# Tuning a minibinder against Leptospira ribosomal protein uS7

The surface this binder covered on uS7, a protein of the small ribosomal subunit from Leptospira, consisted of a helical face, a neighboring pair of strands with the turn between them, and the aromatic C-terminal tail. The binder was a helical miniprotein of 94 residues.

Target sequence: MSRRRGKVEPRHIEGDPKYNDKVISKFINCLMVDGKKSVAESVFYDALEVIAKKTGQDPFAVFQEALENAKPQVEVKSRRVGGVTYQVPIEVRPERRLALGIRWLIKYSRGRNEKSMKNKLAAEFMEAQKGTGSAIKKKEDIRKMADANKAFSHYRW

Starting binder sequence: MKLSEEEIEKILKEAEKALEEIIKALNKGDYDKVAEIIIKAAKKGPILGKAVFLAVNTVAGRALSEDKYPPTYSSEDVKEGLKTIRKFLEEISR

A model of the two together, with the target as the first chain:
Amino acid sequence: MSRRRGKVEPRHIEGDPKYNDKVISKFINCLMVDGKKSVAESVFYDALEVIAKKTGQDPFAVFQEALENAKPQVEVKSRRVGGVTYQVPIEVRPERRLALGIRWLIKYSRGRNEKSMKNKLAAEFMEAQKGTGSAIKKKEDIRKMADANKAFSHYRW
Amino acid sequence: MKLSEEEIEKILKEAEKALEEIIKALNKGDYDKVAEIIIKAAKKGPILGKAVFLAVNTVAGRALSEDKYPPTYSSEDVKEGLKTIRKFLEEISR
């Protein structure tokens, strides 16, 4: 049975089967329901095909731009002041931004009205690429709320 | 500092007016207007300003953390905000 020695290697994620890209692999893992990875892979690659047919662009590039636009700088976190719990915007650590961008793109794709998940994902990616869609709207609203909070906290009494 | 029940109700009445305007601004996505209303409340009184600030962050923070988007705000959110403010005022008054 294998060796035990030295330091434990950091967790490794293999690239996806088509592009050998670790980010796509993370996206597919987050997309997966009930452990059905092959279904999630089919949905993701079908969504990219829809994008290619509708836009004529490289769908990998569309996905990359969509995800970059969706990565938030801030998120909401619970805080306690005077016995009251409320939600406030806080800065997101760089390593968490990717995870949140993926999570929001998936979440808001699922909330769309298109008939199939491949069409939901394709639509959300194309909108996010252009700086629109629910994932981008959430990112922008949280940032704007953070800016509003900063204005008030400098207005001290 | 001890706030009387009369003082708490006066602050809640003013906060309600501010929160009603704030949910209109939130439904338009106008967060600059939200900040203006909070600062206006703070100029009337620092306790009022802090109360409105906490209420807005409770209401909008919850909506921004929910699954469905975009959020829609209603008079129920004003009621939730006022509950937050009452709790805050009671805590600082003990």
């Amino acid at each position: 049975m294998s060796r035990r020695r030295g330091k434990v290697e950091p967790r490794h994620i293999e690239g996806d089967p088509k592009y050998n890209d670790k980010v796509i692999s993370k996206f597919i893992n987050c997309l997966m329901v009930d452990g059905k990875k092959s279904v999630a892979e089919s949905v993701f690659y079908d969504a990219l095909e829809v994008i290619a047919k509708k836009t004529g662009q490289d769908p990998f590039a569309v996905f990359q731009e969509a995800l970059e636009n969706a990565k938030p700088q801030v998120e909401v976190k619970s805080r306690r002041v005077g016995g009251v719990t409320y939600q406030v915007p806080i800065e997101v650590r760089p390593e968490r931004r990717l995870a949140l961008g993926i999570r929001w793109l998936i979440k808001y794709s699922r909330g769309r009205n298109e008939k199939s998940m491949k069409n939901k994902l394709a639509a959300e990616f194309m909108e996010a690429q252009k700086g629109t869609g629910s994932a981008i709207k959430k990112k922008e609203d949280i940032r704007k709320m953070a800016d509003a909070n900063k204005a008030f906290s400098h207005y001290r009494w | 500092m001890k706030l009387s029940e009369e003082e708490i109700e006066k602050i809640l009445k003013e906060a309600e007016k501010a929160l009603e305007e704030i949910i209109k601004a939130l439904n338009k996505g106008d967060y600059d207007k939200v900040a203006e209303i909070i600062i206006k409340a703070a100029k009337k009184g620092p306790i009022l300003g802090k109360a409105v600030f906490l209420a807005v962050n409770t209401v909008a923070g919850r909506a921004l953390s929910e699954d469905k988007y975009p959020p829609t705000y209603s008079s129920e959110d004003v009621k939730e905000g006022l509950k937050t403010i009452r709790k805050f005022l009671e805590e600082i008054s003990r």

All structures and changes in binding described here came from computation, with nothing measured. Each candidate was made from the best design so far, called the template, and compared with it. Mutations always refer to the binder.

## The loop and the helical faces

The first candidate carried S65D/Y69Q. Binder S65, at the end of helix 3, had only grazed target V76 and K138, while Y69 in the following loop lay against target Y108, K137, K138 and D141 and hydrogen-bonded to D141. The pair was predicted to bind far worse. No reliable bound arrangement emerged, so there were no new contacts to interpret. Losing the well-seated ring was a plausible cause, although the aspartate could also have contributed.

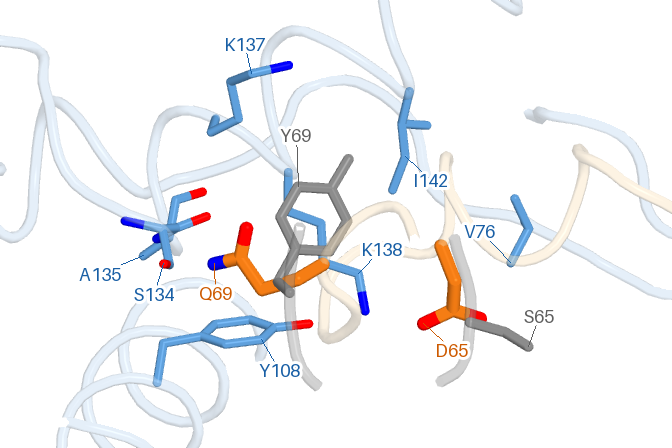
S65D/Y69Q laid onto the earlier design's pose near target V76, Y108, K137 and K138, with old side chains gray, new ones orange and target residues blue. Throughout, dashed lines are the polar contacts of just the one model drawn; a bond that most other predictions lack is treated as absent in the text.

G61T added a side chain in helix 3, where the glycine had sat just within reach of target V76 and Q87. Predicted binding was far worse. The threonine rested on target Q87, but binder N57 lost target V88 and binder K87 lost target V84. A branched side chain may have been too bulky this close to the strand.

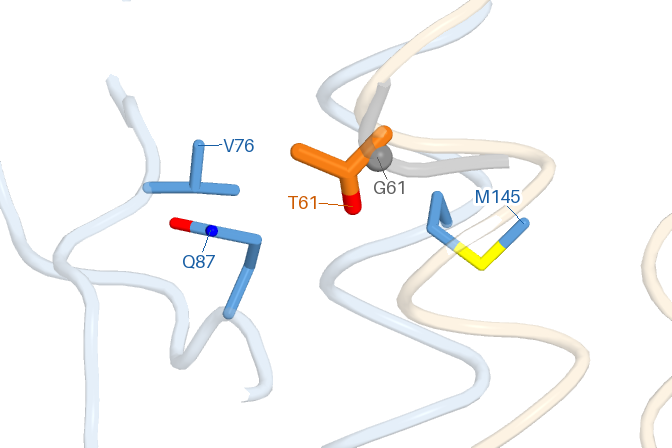
G61T with target V76, Q87 and M145.

Next came I38Y/F88Y. Binder I38 in helix 2 had leaned on target F152, and F88 in helix 4 had brushed target V84. This candidate was predicted to bind better and became the template. Y38 kept F152, reached target A148 and N149, and hydrogen-bonded to N149, while Y88 only skimmed target G82 and V84. The wider reach of Y38 offered one explanation, but neither mutation was tested alone.

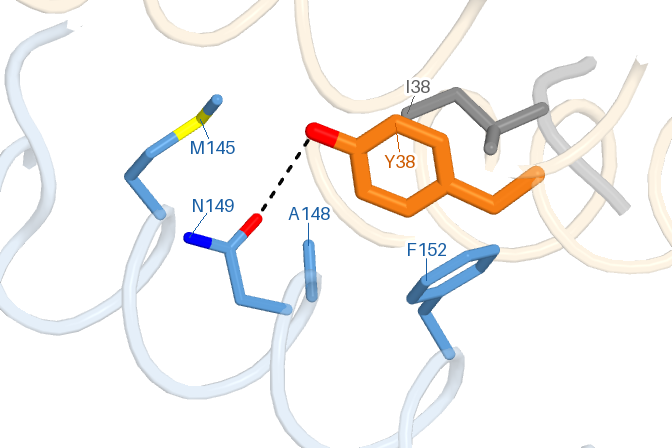
I38Y with target M145, A148, N149 and F152.

## Helix 3 between the strands and the tail

N57H replaced an asparagine that touched target Y86 and hydrogen-bonded to target N149. It was predicted to bind about equally well and was set aside. The histidine kept both interactions, added target Q87, V88 and M145, and formed a backbone-to-backbone hydrogen bond with Q87. However, binder Y38 lost A148 and its bond to N149, and binder A60 lost M145, so gains and losses may have canceled.

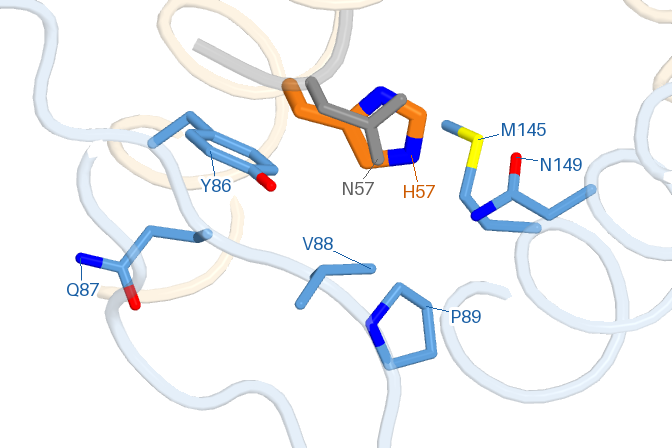
N57H with target Y86, Q87, V88, M145 and N149.

L54F enlarged a leucine that rested on target Y86. Predicted binding hardly moved, and the leucine stayed. The phenylalanine reached target V84 as well as Y86, while binder K87 lost V84, which suggested a trade with little net benefit.

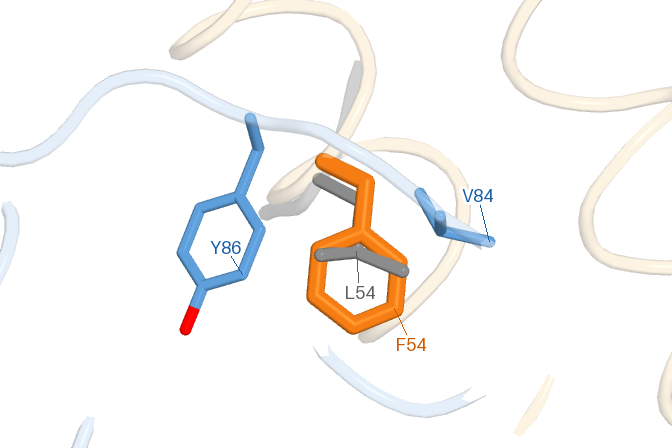
L54F with target V84 and Y86.

G49E put a charge where the glycine had made only faint contact with target F152. The candidate was predicted to bind worse. The glutamate lay against F152 and formed a salt bridge with target R156, but binder A42 lost target Y155. An exposed salt bridge probably could not repay the cost of crowding a carboxylate against the aromatic tail.

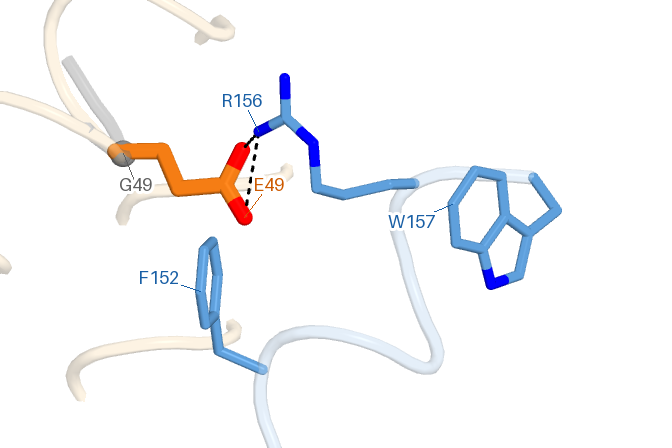
G49E with target F152, R156 and W157.

In I39L/G61S, the original isoleucine in helix 2 had touched target Y155, and the glycine had grazed target V76 and Q87. Together the mutations were predicted to bind worse. L39 still met Y155, and S61 contacted Q87 and hydrogen-bonded to its backbone. Given G61T, crowding at position 61 was a reasonable suspect, though the leucine could not be cleared.

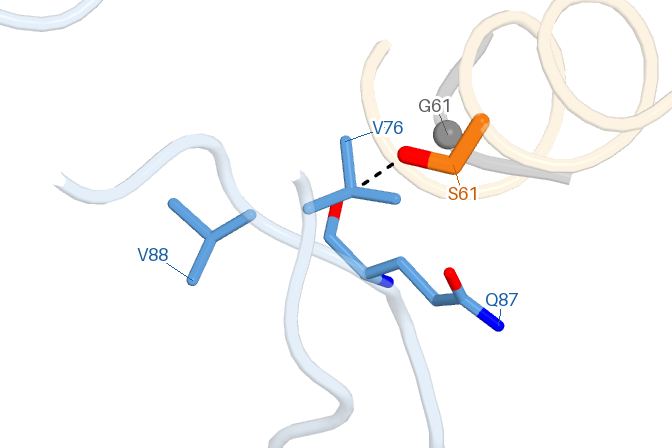
G61S with target V76, Q87 and V88.

Y38L/G49A removed the tyrosine spanning target A148, N149 and F152 and added a methyl group to the glycine near F152. The prediction was essentially unchanged, so the template stood. L38 retained only F152, while A49 touched F152 and target W157. Either the alanine made up for a loss, or the extra contacts of Y38 mattered less than they appeared to.

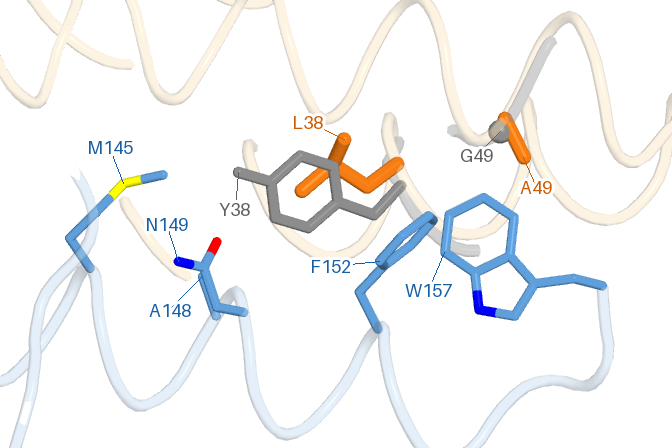
Y38L/G49A with target A148, N149, F152 and W157.

## The patch around target M145 and its flanks

A60F enlarged a helix 3 alanine that touched only target M145. This single mutation was predicted to bind better and was carried forward. The ring spread across target D141, I142 and M145, probably burying nonpolar surface that alanine had left open. Binder T58 also gained a hydrogen bond to the backbone of target T85, and binder L64 reached target V76 and K138. The gain came even though binder D67 lost its salt bridge with target K107.

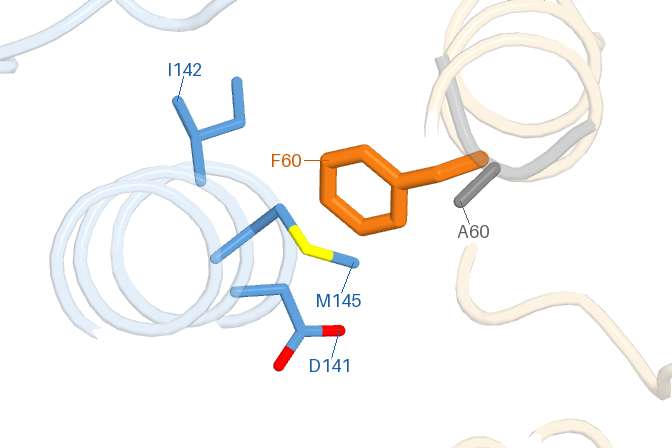
A60F with target D141, I142 and M145.

F60L then swapped that ring, with its hold on target D141, I142 and M145, for a smaller hydrophobic side chain. Binding was predicted to be worse. Leucine reached only M145, as alanine had, and binder V56 lost its own contact with M145. Being hydrophobic was apparently insufficient without the breadth of the ring.

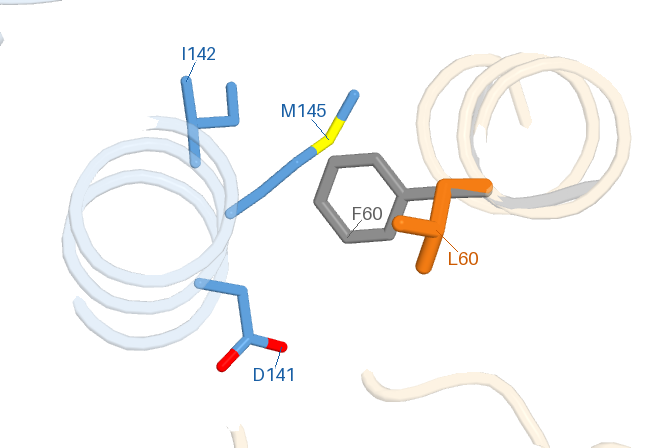
F60L with target D141, I142 and M145.

V56Y/E91K changed a helix 3 valine resting on target M145 and a helix 4 glutamate resting on target G82. The result was predicted to bind far worse. Both new residues kept those partners, but binder Y38 lost target A148 and N149, and the bond from binder T58 to target T85 disappeared. Tyrosine may have crowded the interface, or lysine may have suited this basic target poorly; the two effects could not be separated.

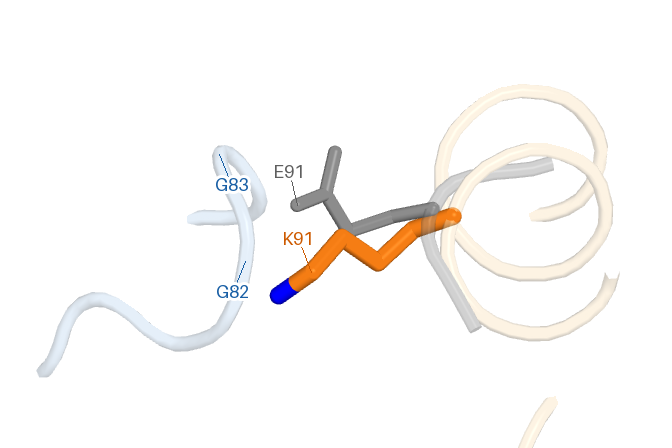
E91K with target G82 and G83.

## The edges of the interface

I39F/Y88K altered both flanks: binder I39 had sat against target Y155, and Y88 had lightly touched target V81, G82 and V84. This candidate was predicted to bind far worse. The binder shifted, with F39 moving onto target F152 and K88 meeting target W157, far from the strand turn. Binder A35 and Y38 both lost target A148. The original fit seemed to have been disrupted, though either mutation could have been responsible.

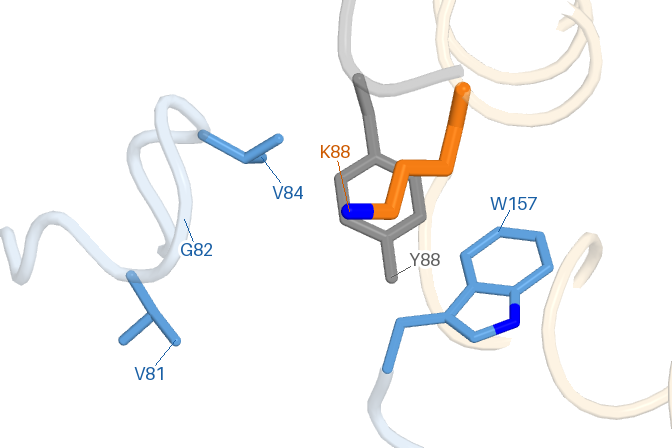
Y88K with target V81, G82, V84 and W157.

Y69N changed only the loop tyrosine, which lay against target Y108, K137, K138 and D141 and made hydrogen bonds to D141 and, through the backbone, to target S134. Predicted binding was far worse. Asparagine merely skimmed the site and made neither bond, and binder F60 lost D141 and I142. As the first candidate had suggested, a smaller amide seemed unable to replace a ring that could both cover the lysines' aliphatic stems and reach the aspartate.

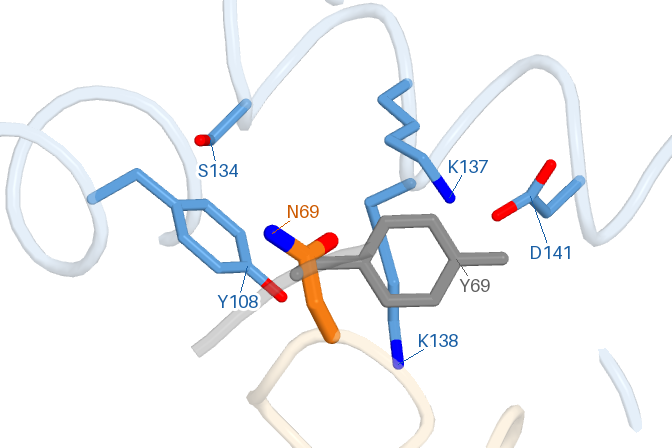
Y69N with target Y108, S134, K137, K138 and D141.

## Helix 3 and its helix 2 neighbors

K50W/N57H combined two helix 3 mutations. The lysine had grazed target V81 and F152, and the asparagine had touched target Y86 and hydrogen-bonded to target N149. The pair was predicted to bind better and became the template. H57 kept those interactions and again added target M145 and Q87, including the backbone bond. W50 made only light contacts with target V81, Y86, F152 and R156, but binder L54 and Y88 settled onto V81, while Y38 gave up target A148 and N149. Since N57H alone had been neutral on an earlier template, the gain may have needed the tryptophan or the newer surroundings, including F60.

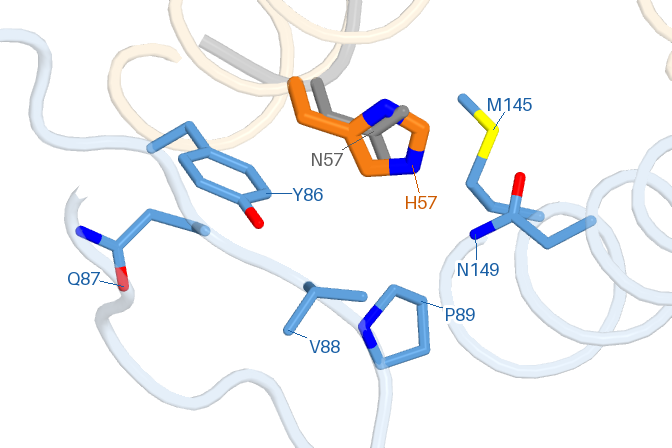
N57H with target Y86, Q87, M145 and N149.

F60E/G61S replaced the ring covering target D141, I142 and M145, along with the glycine beside target Q87. It was predicted to bind far worse. E60 retained only M145, and although S61 hydrogen-bonded to Q87, binder H57 lost its backbone bond there. Lost nonpolar coverage, a negative charge near D141 and crowding at position 61 were all plausible contributors.

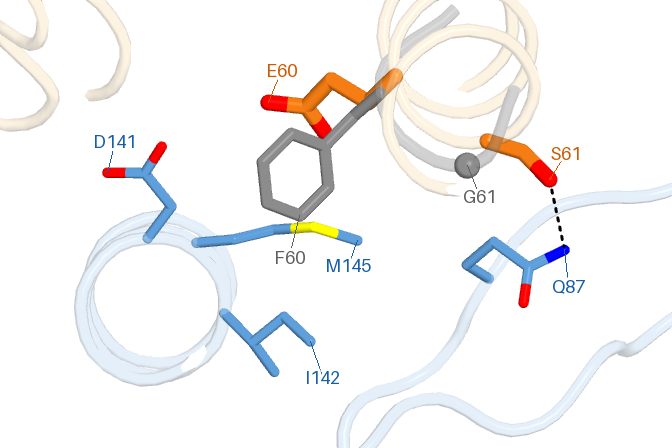
F60E/G61S with target Q87, D141, I142 and M145.

Y38V shortened a tyrosine that by then touched only target F152. Predicted binding stayed about level, and the tyrosine was retained. Valine still met F152, which binder I39 now reached too. Together with the earlier leucine variant, this suggested that a modest hydrophobic side chain sufficed here.

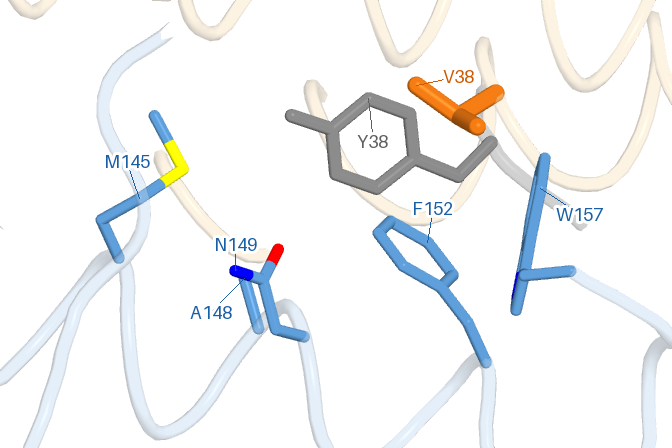
Y38V with target A148, N149 and F152.

I39M exchanged the isoleucine against target Y155 for a flexible, unbranched side chain. It was predicted to bind much like the template and was not adopted. Methionine kept the Y155 contact, probably doing the same nonpolar job.

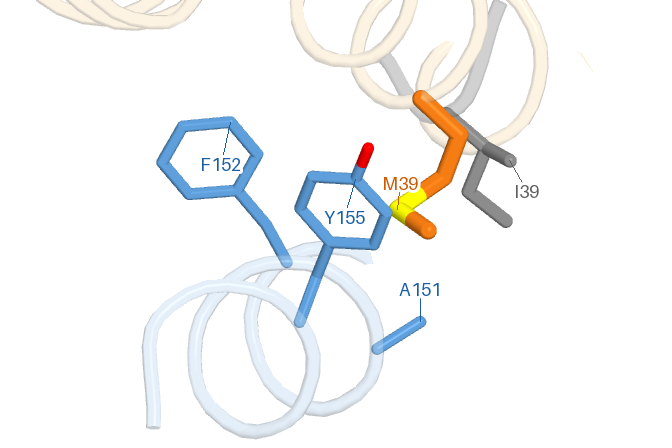
I39M with target A151, F152 and Y155.

## What the target wanted from a binder

The best design carried I38Y/K50W/N57H/A60F/F88Y. It was predicted to bind far better than the start, with a confidently modeled interface.

Final binder sequence: MKLSEEEIEKILKEAEKALEEIIKALNKGDYDKVAEIYIKAAKKGPILGWAVFLAVHTVFGRALSEDKYPPTYSSEDVKEGLKTIRKYLEEISR

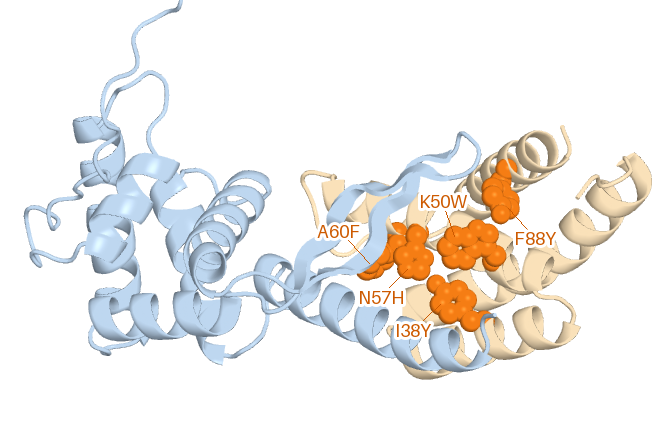
The final complex, with the target pale blue, the binder pale orange and side chains that differ from the start as orange spheres.

The predictions most clearly favored two binder aromatics: Y69 among target Y108, K137, K138 and D141, and F60 across target D141, I142 and M145. Smaller or polar replacements fared worse at both. They also favored W50 with H57 along the strands, though only as a pair, and Y88 by the turn came from a paired gain too. Toward target F152 and Y155, binder position 38 accepted tyrosine or valine, and position 39 isoleucine or methionine.

The changes to avoid, by these predictions, were a side chain at binder G61, where every candidate carrying one lost ground, and glutamate at position 49. V56Y/E91K and I39F/Y88K were also unfavorable as pairs. Broad, well-fitted nonpolar coverage appeared to serve this surface better than an added hydrogen bond or salt bridge.